Target, a STAS/SEC14 domain-containing protein from Alteromonadaceae: MKIFSNPNAKLKSKYGQYQIAVLGSIVGVSAEGMADAAAIERYARDMMDVINSFDGDRWAFLGFLHGSALLTKAGEAELQRSIEWRAKHGMKLGALVIGDTTVQPIVRAQFQRIYDKAGLELGIFTNEEDAIEWLNEKGFES

Starting design, a 66-residue minibinder: GDDDEDDEDESELYEKLYNGFQEVAPLLAKLLKLGVDIDIDEVMFDTPKEAKKAAKNLAKRVKAAQ

Backbone model:
């Protein structure tokens, strides 16, 4: 988590927080809790700014999901649209670090169907080191 | 107007949704351990009322499967 010592963007609210950091060709995001509508809109703008800075070059997503990581129906639909947009703007695959959660099989299935529909490969891990090693093997560096 | 202020009720909505996930998640985990086949679309929600219904439905399914 020290990779977010100098984040490109962050927001802390009453019920949640996120941080975005660029690590070479990797866009890292740490997210916790929930986001209201304003936070979701702010996150979308922050992500767009980061993605635009690649100027169409390839990049990979590295997400750190804290808590249950379950999504509402609206949340899944919004993430689906975002991931599809990112795929058109240089995102080639994603790695998710999901903590030890009792619902991990459900979360895995939910995120996998999002990435499948977007035509992107998804790797799911329980620790940062394995996720970064996998991204390096795929040709993306921090 | 001076009556157009942000409503703290939005914070309460998101807290209730968070609590909904905290209630639904362990019930889902228990059904998965019991080998019950779960369609995630049947248990997803967007409002606190839907979360309560999902939790009640899952609790009934846990009881039936035990």
């Amino acid at each position: 988590m020290k990779i977010f010592s100098n984040p490109n963007a962050k927001l802390k609210s009453k019920y949640g927080q996120y941080q975005i950091a660029v690590l070479g060709s990797i866009v890292g995001v740490s997210a916790e809790g929930m986001a209201d509508a304003a936070a979701i809109e702010r996150y979308a703008r922050d992500m767009m700014d980061v993605i635009n800075s690649f100027d169409g070059d390839r990049w990979a997503f590295l997400g750190f999901l804290h808590g249950s990581a379950l999504l509402t129906k609206a949340g899944e639909a919004e993430l689906q649209r975002s991931i599809e947009w990112r795929a058109k703007h240089g995102m080639k695959l994603g790695a998710l670090v999901i903590g030890d959660t009792t619902v991990q099989p459900i979360v895995r299935a939910q995120f996998q169907r999002i990435y499948d529909k977007a035509g992107l490969e998804l790797g799911i891990f329980t620790n940062e080191e394995d996720a970064i090693e996998w991204l390096n093997e795929k040709g993306f560096e921090s | 107007g001076d009556d157009d202020e942000d409503d703290e009720d939005e914070s309460e909505l998101y807290e209730k949704l968070y609590n909904g996930f905290q209630e639904v998640a362990p019930l889902l985990a228990k059904l998965l351990k019991l080998g019950v086949d779960i369609d995630i679309d049947e248990v997803m929600f967007d409002t606190p009322k839907e979360a309560k219904k999902a939790a009640k439905n899952l609790a009934k399914r846990v009881k039936a499967a035990q």

The target site combines nonpolar surface, around Met34, Leu70 and Ile106, with the charged residues Asp36, Lys73 and Arg113. The binder's first helix runs from target Tyr15 and Asp36 across to Pro105 and Ile106, and the loop that follows reaches target Lys73 and Arg113. All structures and binding effects here are model predictions, so experiments might show something different.

Each design is made from the current lead, the best design so far, and compared with it. Its swaps carry forward only if it takes the lead.

## Design 1

Problem: Are L17F and L32S together predicted to weaken the interaction with the target?

Solution: Yes, the predicted interaction weakens. In the starting helix, Leu17 rests against target Met34, and Leu32 against target Pro105 and Ile106. The variant cannot be placed reliably. Phenylalanine may crowd one patch, or small, polar serine may leave the other uncovered.

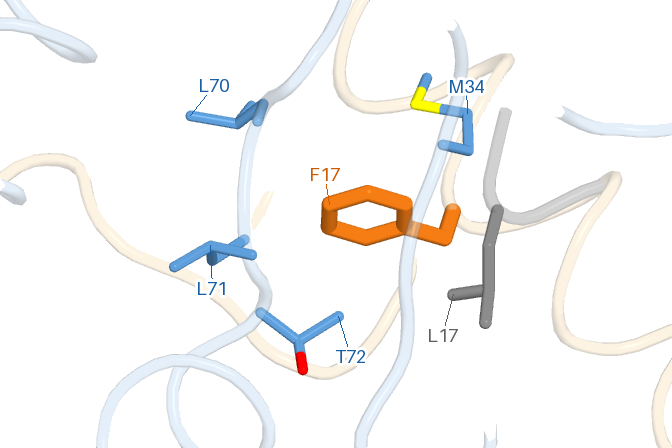
L17F, with the old side chain in gray, the new one in orange, and target Met34, Leu70, Leu71 and Thr72 in blue. Each close-up shows one of several predicted models, with close polar atoms joined by dashes; some don't hold up in repeat predictions, and the text doesn't count them.

## Design 2

Problem: After Q22E and D46E, how well is this binder expected to bind?

Solution: Probably less well than before, by prediction. Helix residue Gln22 only grazes target Ser68, while loop residue Asp46 hydrogen-bonds to the backbone of target Lys73 and Ala74. The longer glutamate may overshoot that backbone, but there is no dependable structure to check.

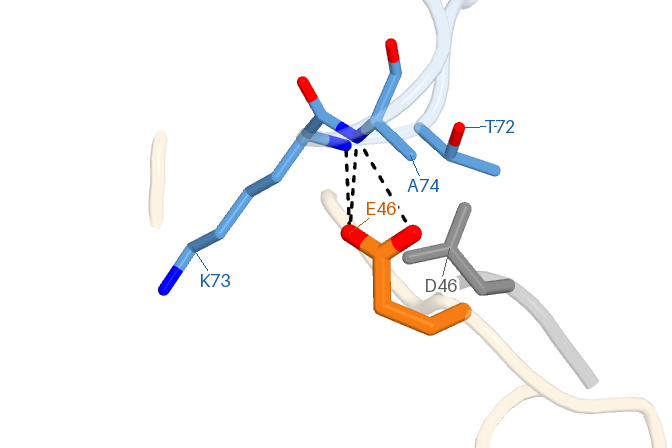
D46E beside target Thr72, Lys73 and Ala74.

## Design 3

Problem: Is the L17I, L28Y variant a predicted improvement over the current lead?

Solution: No, its predicted binding is on par. Binder Ile17 meets target Met34 just as leucine does. Further along the helix, Tyr28 trades leucine's faint contact with target Leu70 and Val103 for packing against Pro105, Ile106 and Ala109. Other contacts come and go, including the loss of binder Leu32's contact with target Pro105, so the changes may cancel.

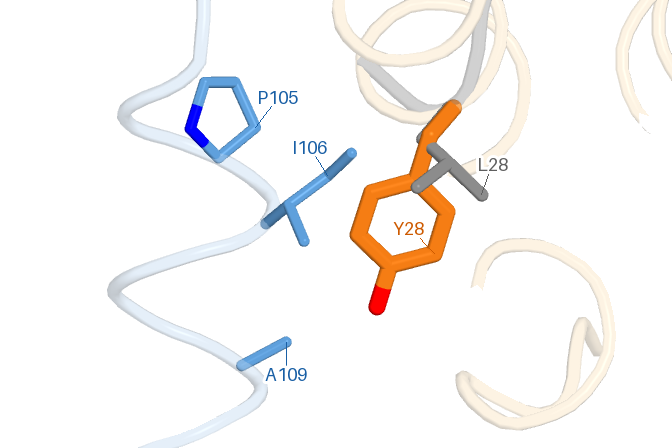
L28Y beside target Pro105, Ile106 and Ala109.

## Design 4

Problem: What is the expected affinity change for the E10R, A29F variant?

Solution: A predicted decrease. Helix residue Glu10 lies near the like-charged target Asp36, so arginine looks chemically attractive. However, binder Ala29 sits against target Thr102, where a phenyl ring may not fit. The model finds no convincing arrangement, and neither swap can be singled out.

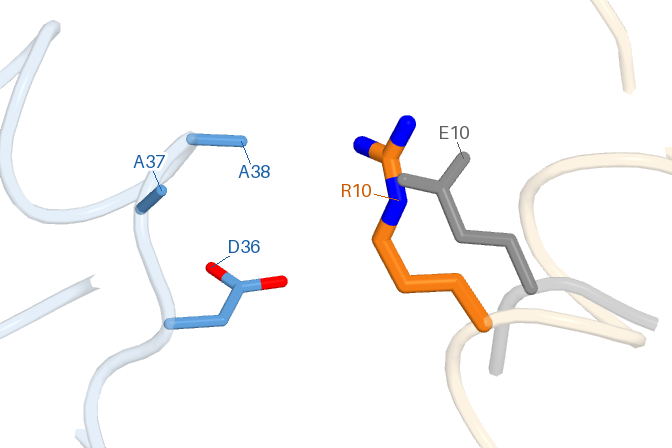
E10R beside target Asp36, Ala37 and Ala38.

## Design 5

Problem: Which better describes the F21I, M44D variant as modelled: a stronger binder than the current lead, or a weaker one?

Solution: A stronger predicted binder, and it takes the lead. In the loop, Met44 lies against target Lys73 and Glu76, whereas Asp44 forms a salt bridge with Lys73. In the helix, Phe21 covers target Met34, Leu70, Leu71 and Thr72. The smaller Ile21 keeps only Thr72, while binder Leu28 and Phe45 pick up target Leu70. The charge pairing, the repacking or both could account for the gain.

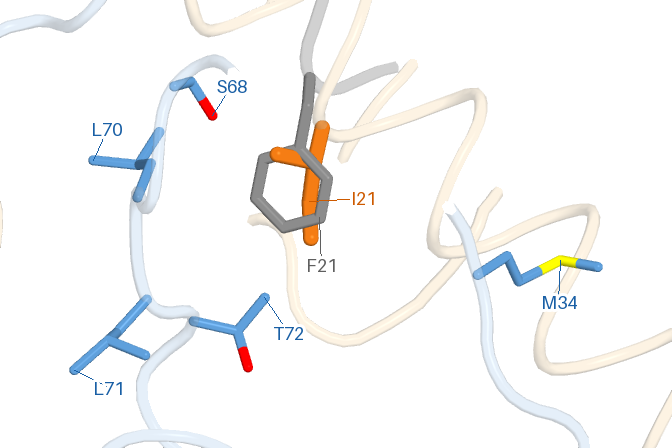
F21I among target Met34, Ser68, Leu70, Leu71 and Thr72.

## Design 6

Problem: Is the I40L variant predicted to be the better binder here?

Solution: No, it is predicted to be far worse. Loop residue Ile40 leans on target Ile106, and leucine keeps that contact while adding target Gln110. The contacts do not explain the drop. Moving the side chain's branch point may suit the loop's shape poorly.

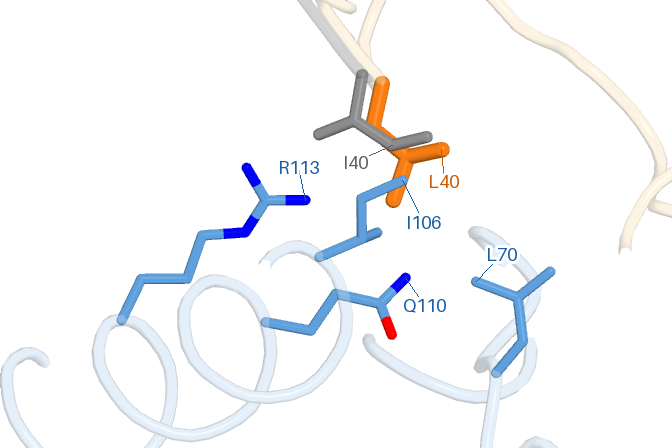
I40L among target Leu70, Ile106, Gln110 and Arg113.

## Design 7

Problem: Does F45Q weaken the modelled interaction between binder and target?

Solution: Yes, the modelled interaction weakens greatly. Loop residue Phe45 lies across target Leu70, Leu71 and Thr72, and with glutamine the binder has no reliable placement. A polar amide is costly to remove from water and may find too little compensation on this largely nonpolar stretch.

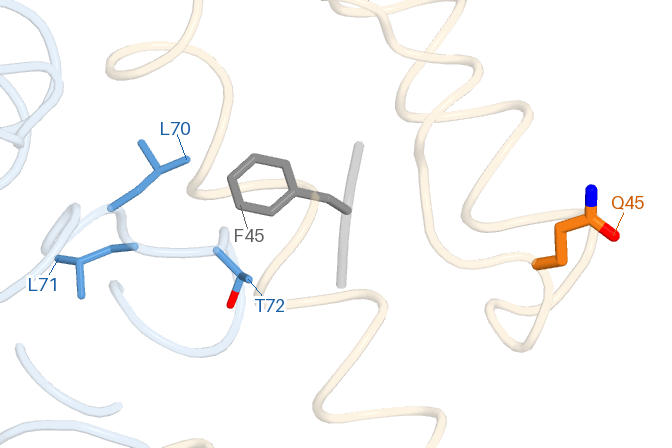
F45Q beside target Leu70, Leu71 and Thr72.

## Design 8

Problem: After E15R and K60A, how well is this binder expected to bind?

Solution: Probably better than before, the model predicts, and both swaps carry forward. Binder Arg15 keeps glutamate's contact with target Tyr15 and also reaches Ala35. Nearby, binder Ser11 gains a hydrogen bond to target Asp36, although binder Tyr14 and Tyr18 come off target Met34. Positive charge may suit the surroundings of Asp36. Position 60, in the binder's second helix, has no lasting target contact before or after, but an indirect contribution remains possible.

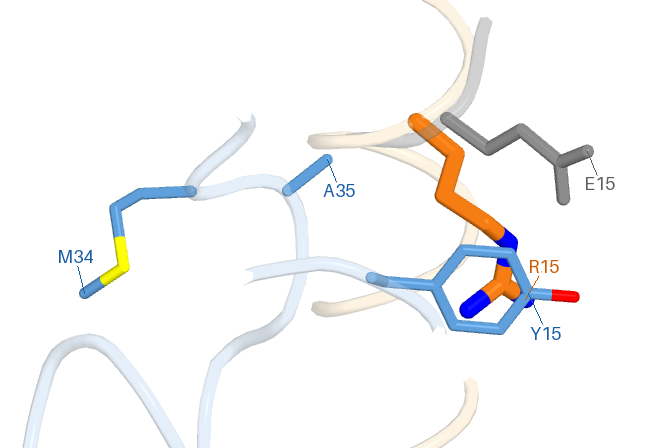
E15R beside target Tyr15, Met34 and Ala35.

## Design 9

Problem: Is the D41E, D44L variant a predicted improvement over the current lead?

Solution: No, it is a large step backward in predicted binding. Loop residue Asp41 forms a salt bridge with target Arg113 and a backbone hydrogen bond to target Lys73, which also pairs with binder Asp44. Leucine cannot make that charge pair, and glutamate may misalign the one with Arg113. Both explanations are tentative because the variant's position is uncertain.

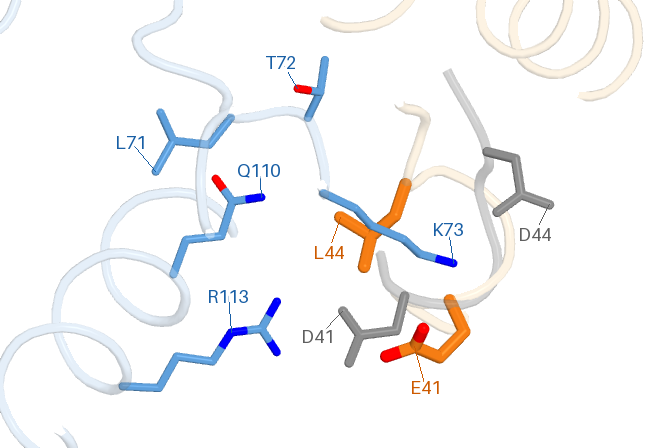
D44L and D41E near target Thr72, Lys73, Gln110 and Arg113.

## Design 10

Problem: What is the expected affinity change for the Y14R variant?

Solution: A predicted increase, making this the current lead. Helix residue Tyr14 rests on the target's Ala35, Ala37 and Ile40. Arginine instead lies along target Tyr15 and forms a salt bridge with target Asp36. Binder Ser11 loses its bond to that aspartate, while binder Leu17 regains target Met34. This lone swap earns the credit, plausibly because arginine offers both a long chain for packing and a complementary charge.

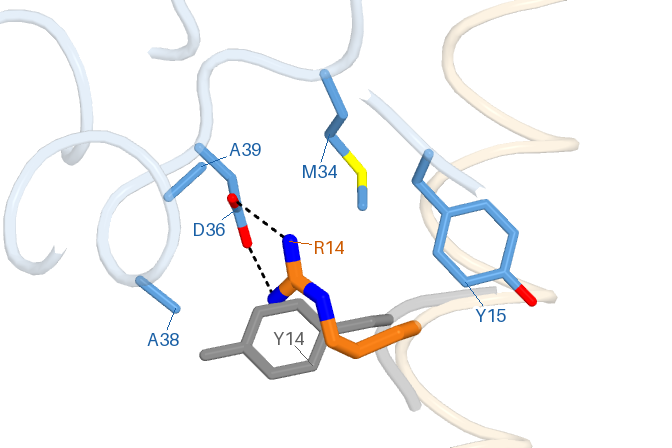
Y14R among target Tyr15, Met34, Asp36, Ala38 and Ala39.

## Design 11

Problem: Is the V43I, D44E variant modelled as a stronger binder than the current lead, or a weaker one?

Solution: Neither; it is predicted to bind about equally well. Loop position 43 only brushes target Lys73 with either side chain. Binder Glu44 preserves the salt bridge to that lysine and adds some packing, which suggests that charge matters more than length here.

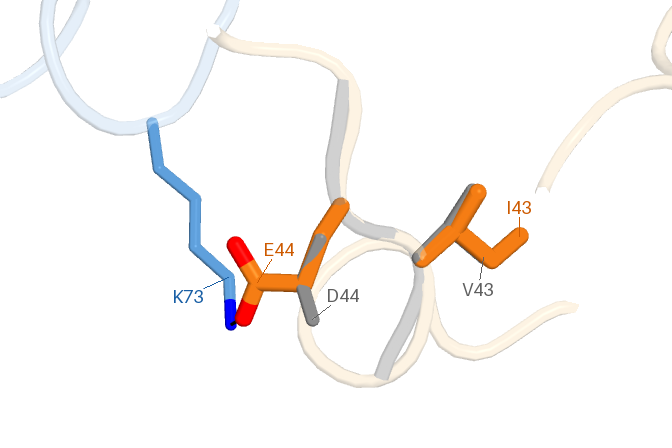
D44E and V43I beside target Lys73.

## Design 12

Problem: Is the R15W, D46Y variant predicted to be the better binder here?

Solution: No, it is predicted to be much worse. Binder Tyr46 still touches target Lys73 and Ala74 but lacks aspartate's hydrogen bonds to their backbone and to target Thr72. Binder Trp15 keeps target Tyr15 and adds Ala35. The whole binder shifts, and its Arg14 loses the salt bridge to target Asp36. The lost polar contacts may explain the drop, with either bulky ring a possible cause.

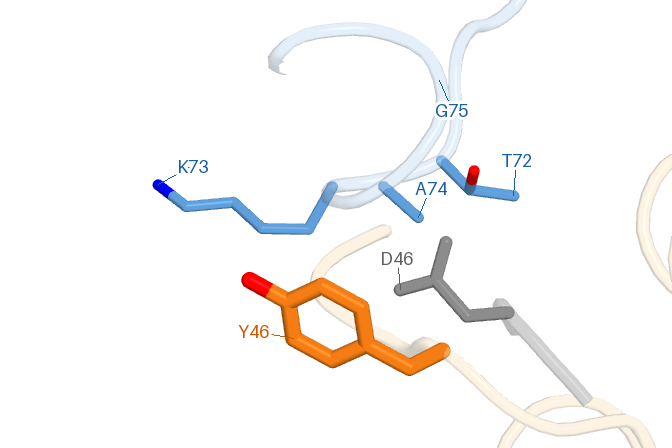
D46Y beside target Thr72, Lys73, Ala74 and Gly75.

## Design 13

Problem: Does F45Q weaken the predicted interaction now that the current lead also carries Arg14, Arg15 and Ala60?

Solution: Yes, the predicted weakening is again severe. Binder Phe45 still covers target Leu70, Leu71 and Thr72 in the current lead, and the glutamine variant again yields no trustworthy complex. The intervening swaps apparently cannot make up for an amide here.

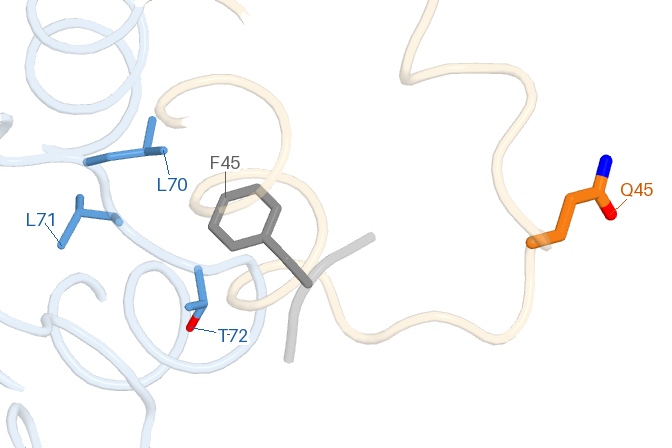
F45Q with target Leu70, Leu71 and Thr72.

## Design 14

Problem: After L32I, how well is this binder expected to bind?

Solution: Probably about as well as before, by prediction. At this helix position, leucine and isoleucine both nestle against target Val103, Pro105 and Ile106. This nonpolar patch seems to accept either branching pattern, unlike the surroundings of binder position 40.

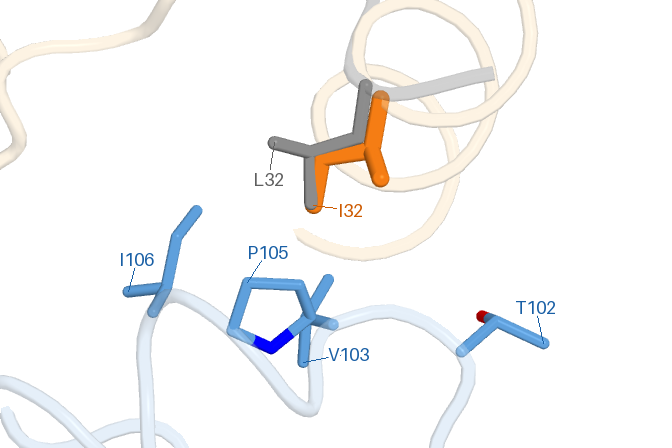
L32I among target Thr102, Val103, Pro105 and Ile106.

## Design 15

Problem: Is the I21L, D46N variant a predicted improvement over the current lead?

Solution: No, predicted binding takes a step backward. Binder position 21 touches target Met34 either way. Binder Asn46 keeps the hydrogen bonds to the backbone of target Lys73 and Ala74, but gives up the negative charge and the bond to target Thr72. That is a plausible cause, though I21L may share the blame.

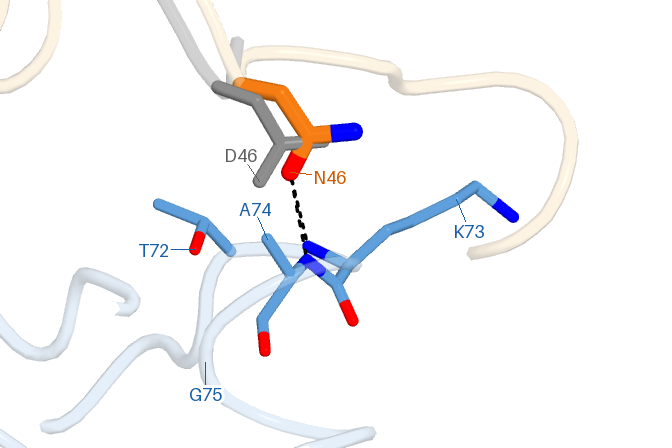
D46N beside target Thr72, Lys73, Ala74 and Gly75.

## Design 16

Problem: What is the expected affinity change for the I40L, D44N variant?

Solution: A predicted decrease. Binder Leu40 extends its contacts beyond target Ile106 to Ala109, Gln110 and Arg113. Binder Asn44 still touches target Lys73 but forms no salt bridge, and binder Asp41 loses its links to target Lys73 and Arg113. The extra packing, even with a new backbone hydrogen bond from binder Phe45 to target Lys73, seems a poor trade for those charge pairs.

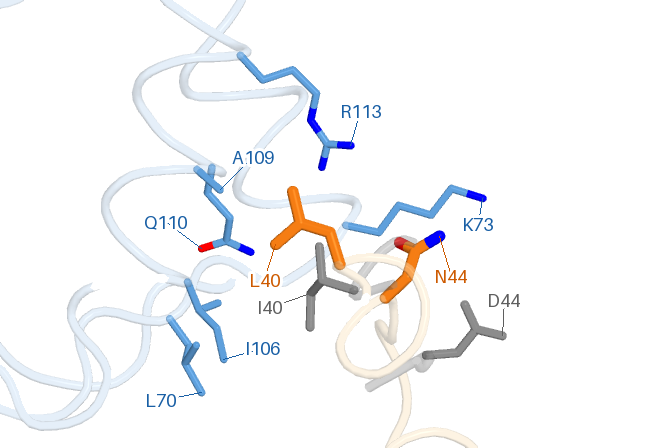
I40L and D44N among target Lys73, Ile106, Ala109, Gln110 and Arg113.

## Design 17

Problem: Which better describes the A29D, F45A variant as modelled: a stronger binder than the current lead, or a weaker one?

Solution: Neither; its predicted binding is about equivalent. Binder Ala45 gives up phenylalanine's packing on target Leu70 and Leu71 and only grazes Thr72. In the helix, Asp29 keeps alanine's contact with target Thr102, adds Val103 and hydrogen-bonds to the Val103 backbone. That gain may offset the missing ring, or a small nonpolar residue may simply be easier to accept than glutamine at binder position 45.

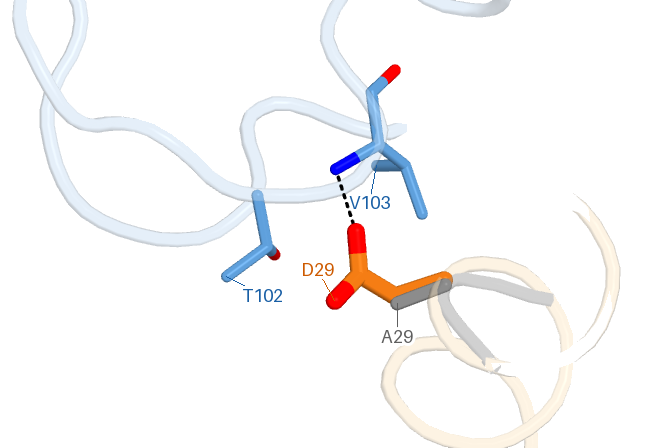
A29D beside target Thr102 and Val103.

## The final design

The best overall is Design 10: GDDDEDDEDESELRRKLYNGIQEVAPLLAKLLKLGVDIDIDEVDFDTPKEAKKAAKNLAARVKAAQ

It carries Y14R, E15R, F21I, M44D and K60A. It is predicted to bind far better than the starting design, and its interface is modelled with confidence.

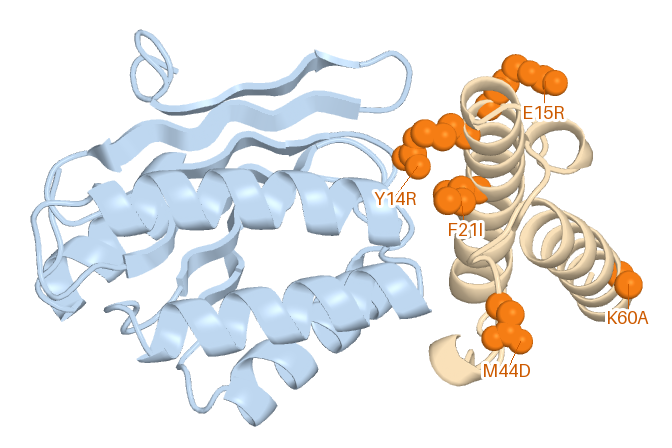
The final complex, with the target in pale blue, the binder in pale orange and side chains that differ from the start as orange spheres.

## What the predictions favor

The predictions favor a nonpolar center flanked by complementary charges. Along the binder's first helix, Leu17, Tyr18 and Ile21 cover target Met34, while Leu28 and Leu32 join loop residues Ile38 and Ile40 around target Ile106. Binder position 32 accepts leucine or isoleucine, but position 40 prefers isoleucine even though leucine touches more of the target. Binder Phe45 suits the stretch from target Leu70 to Thr72, and alanine there is seen to hold level only in combination with A29D.

At one edge, the predictions favor binder Arg14 opposite target Asp36, probably helped by Arg15. At the other, they favor an acidic binder loop: Asp41 facing target Arg113, aspartate or glutamate at 44 facing target Lys73, and Asp46 bonding to target Thr72 and the backbone beyond it.

The clearest swaps to avoid are I40L and F45Q, each of which sharply lowers predicted binding on its own. Removing the charge at binder position 44 or replacing Asp46 also looks unfavorable, although that evidence comes only from paired swaps.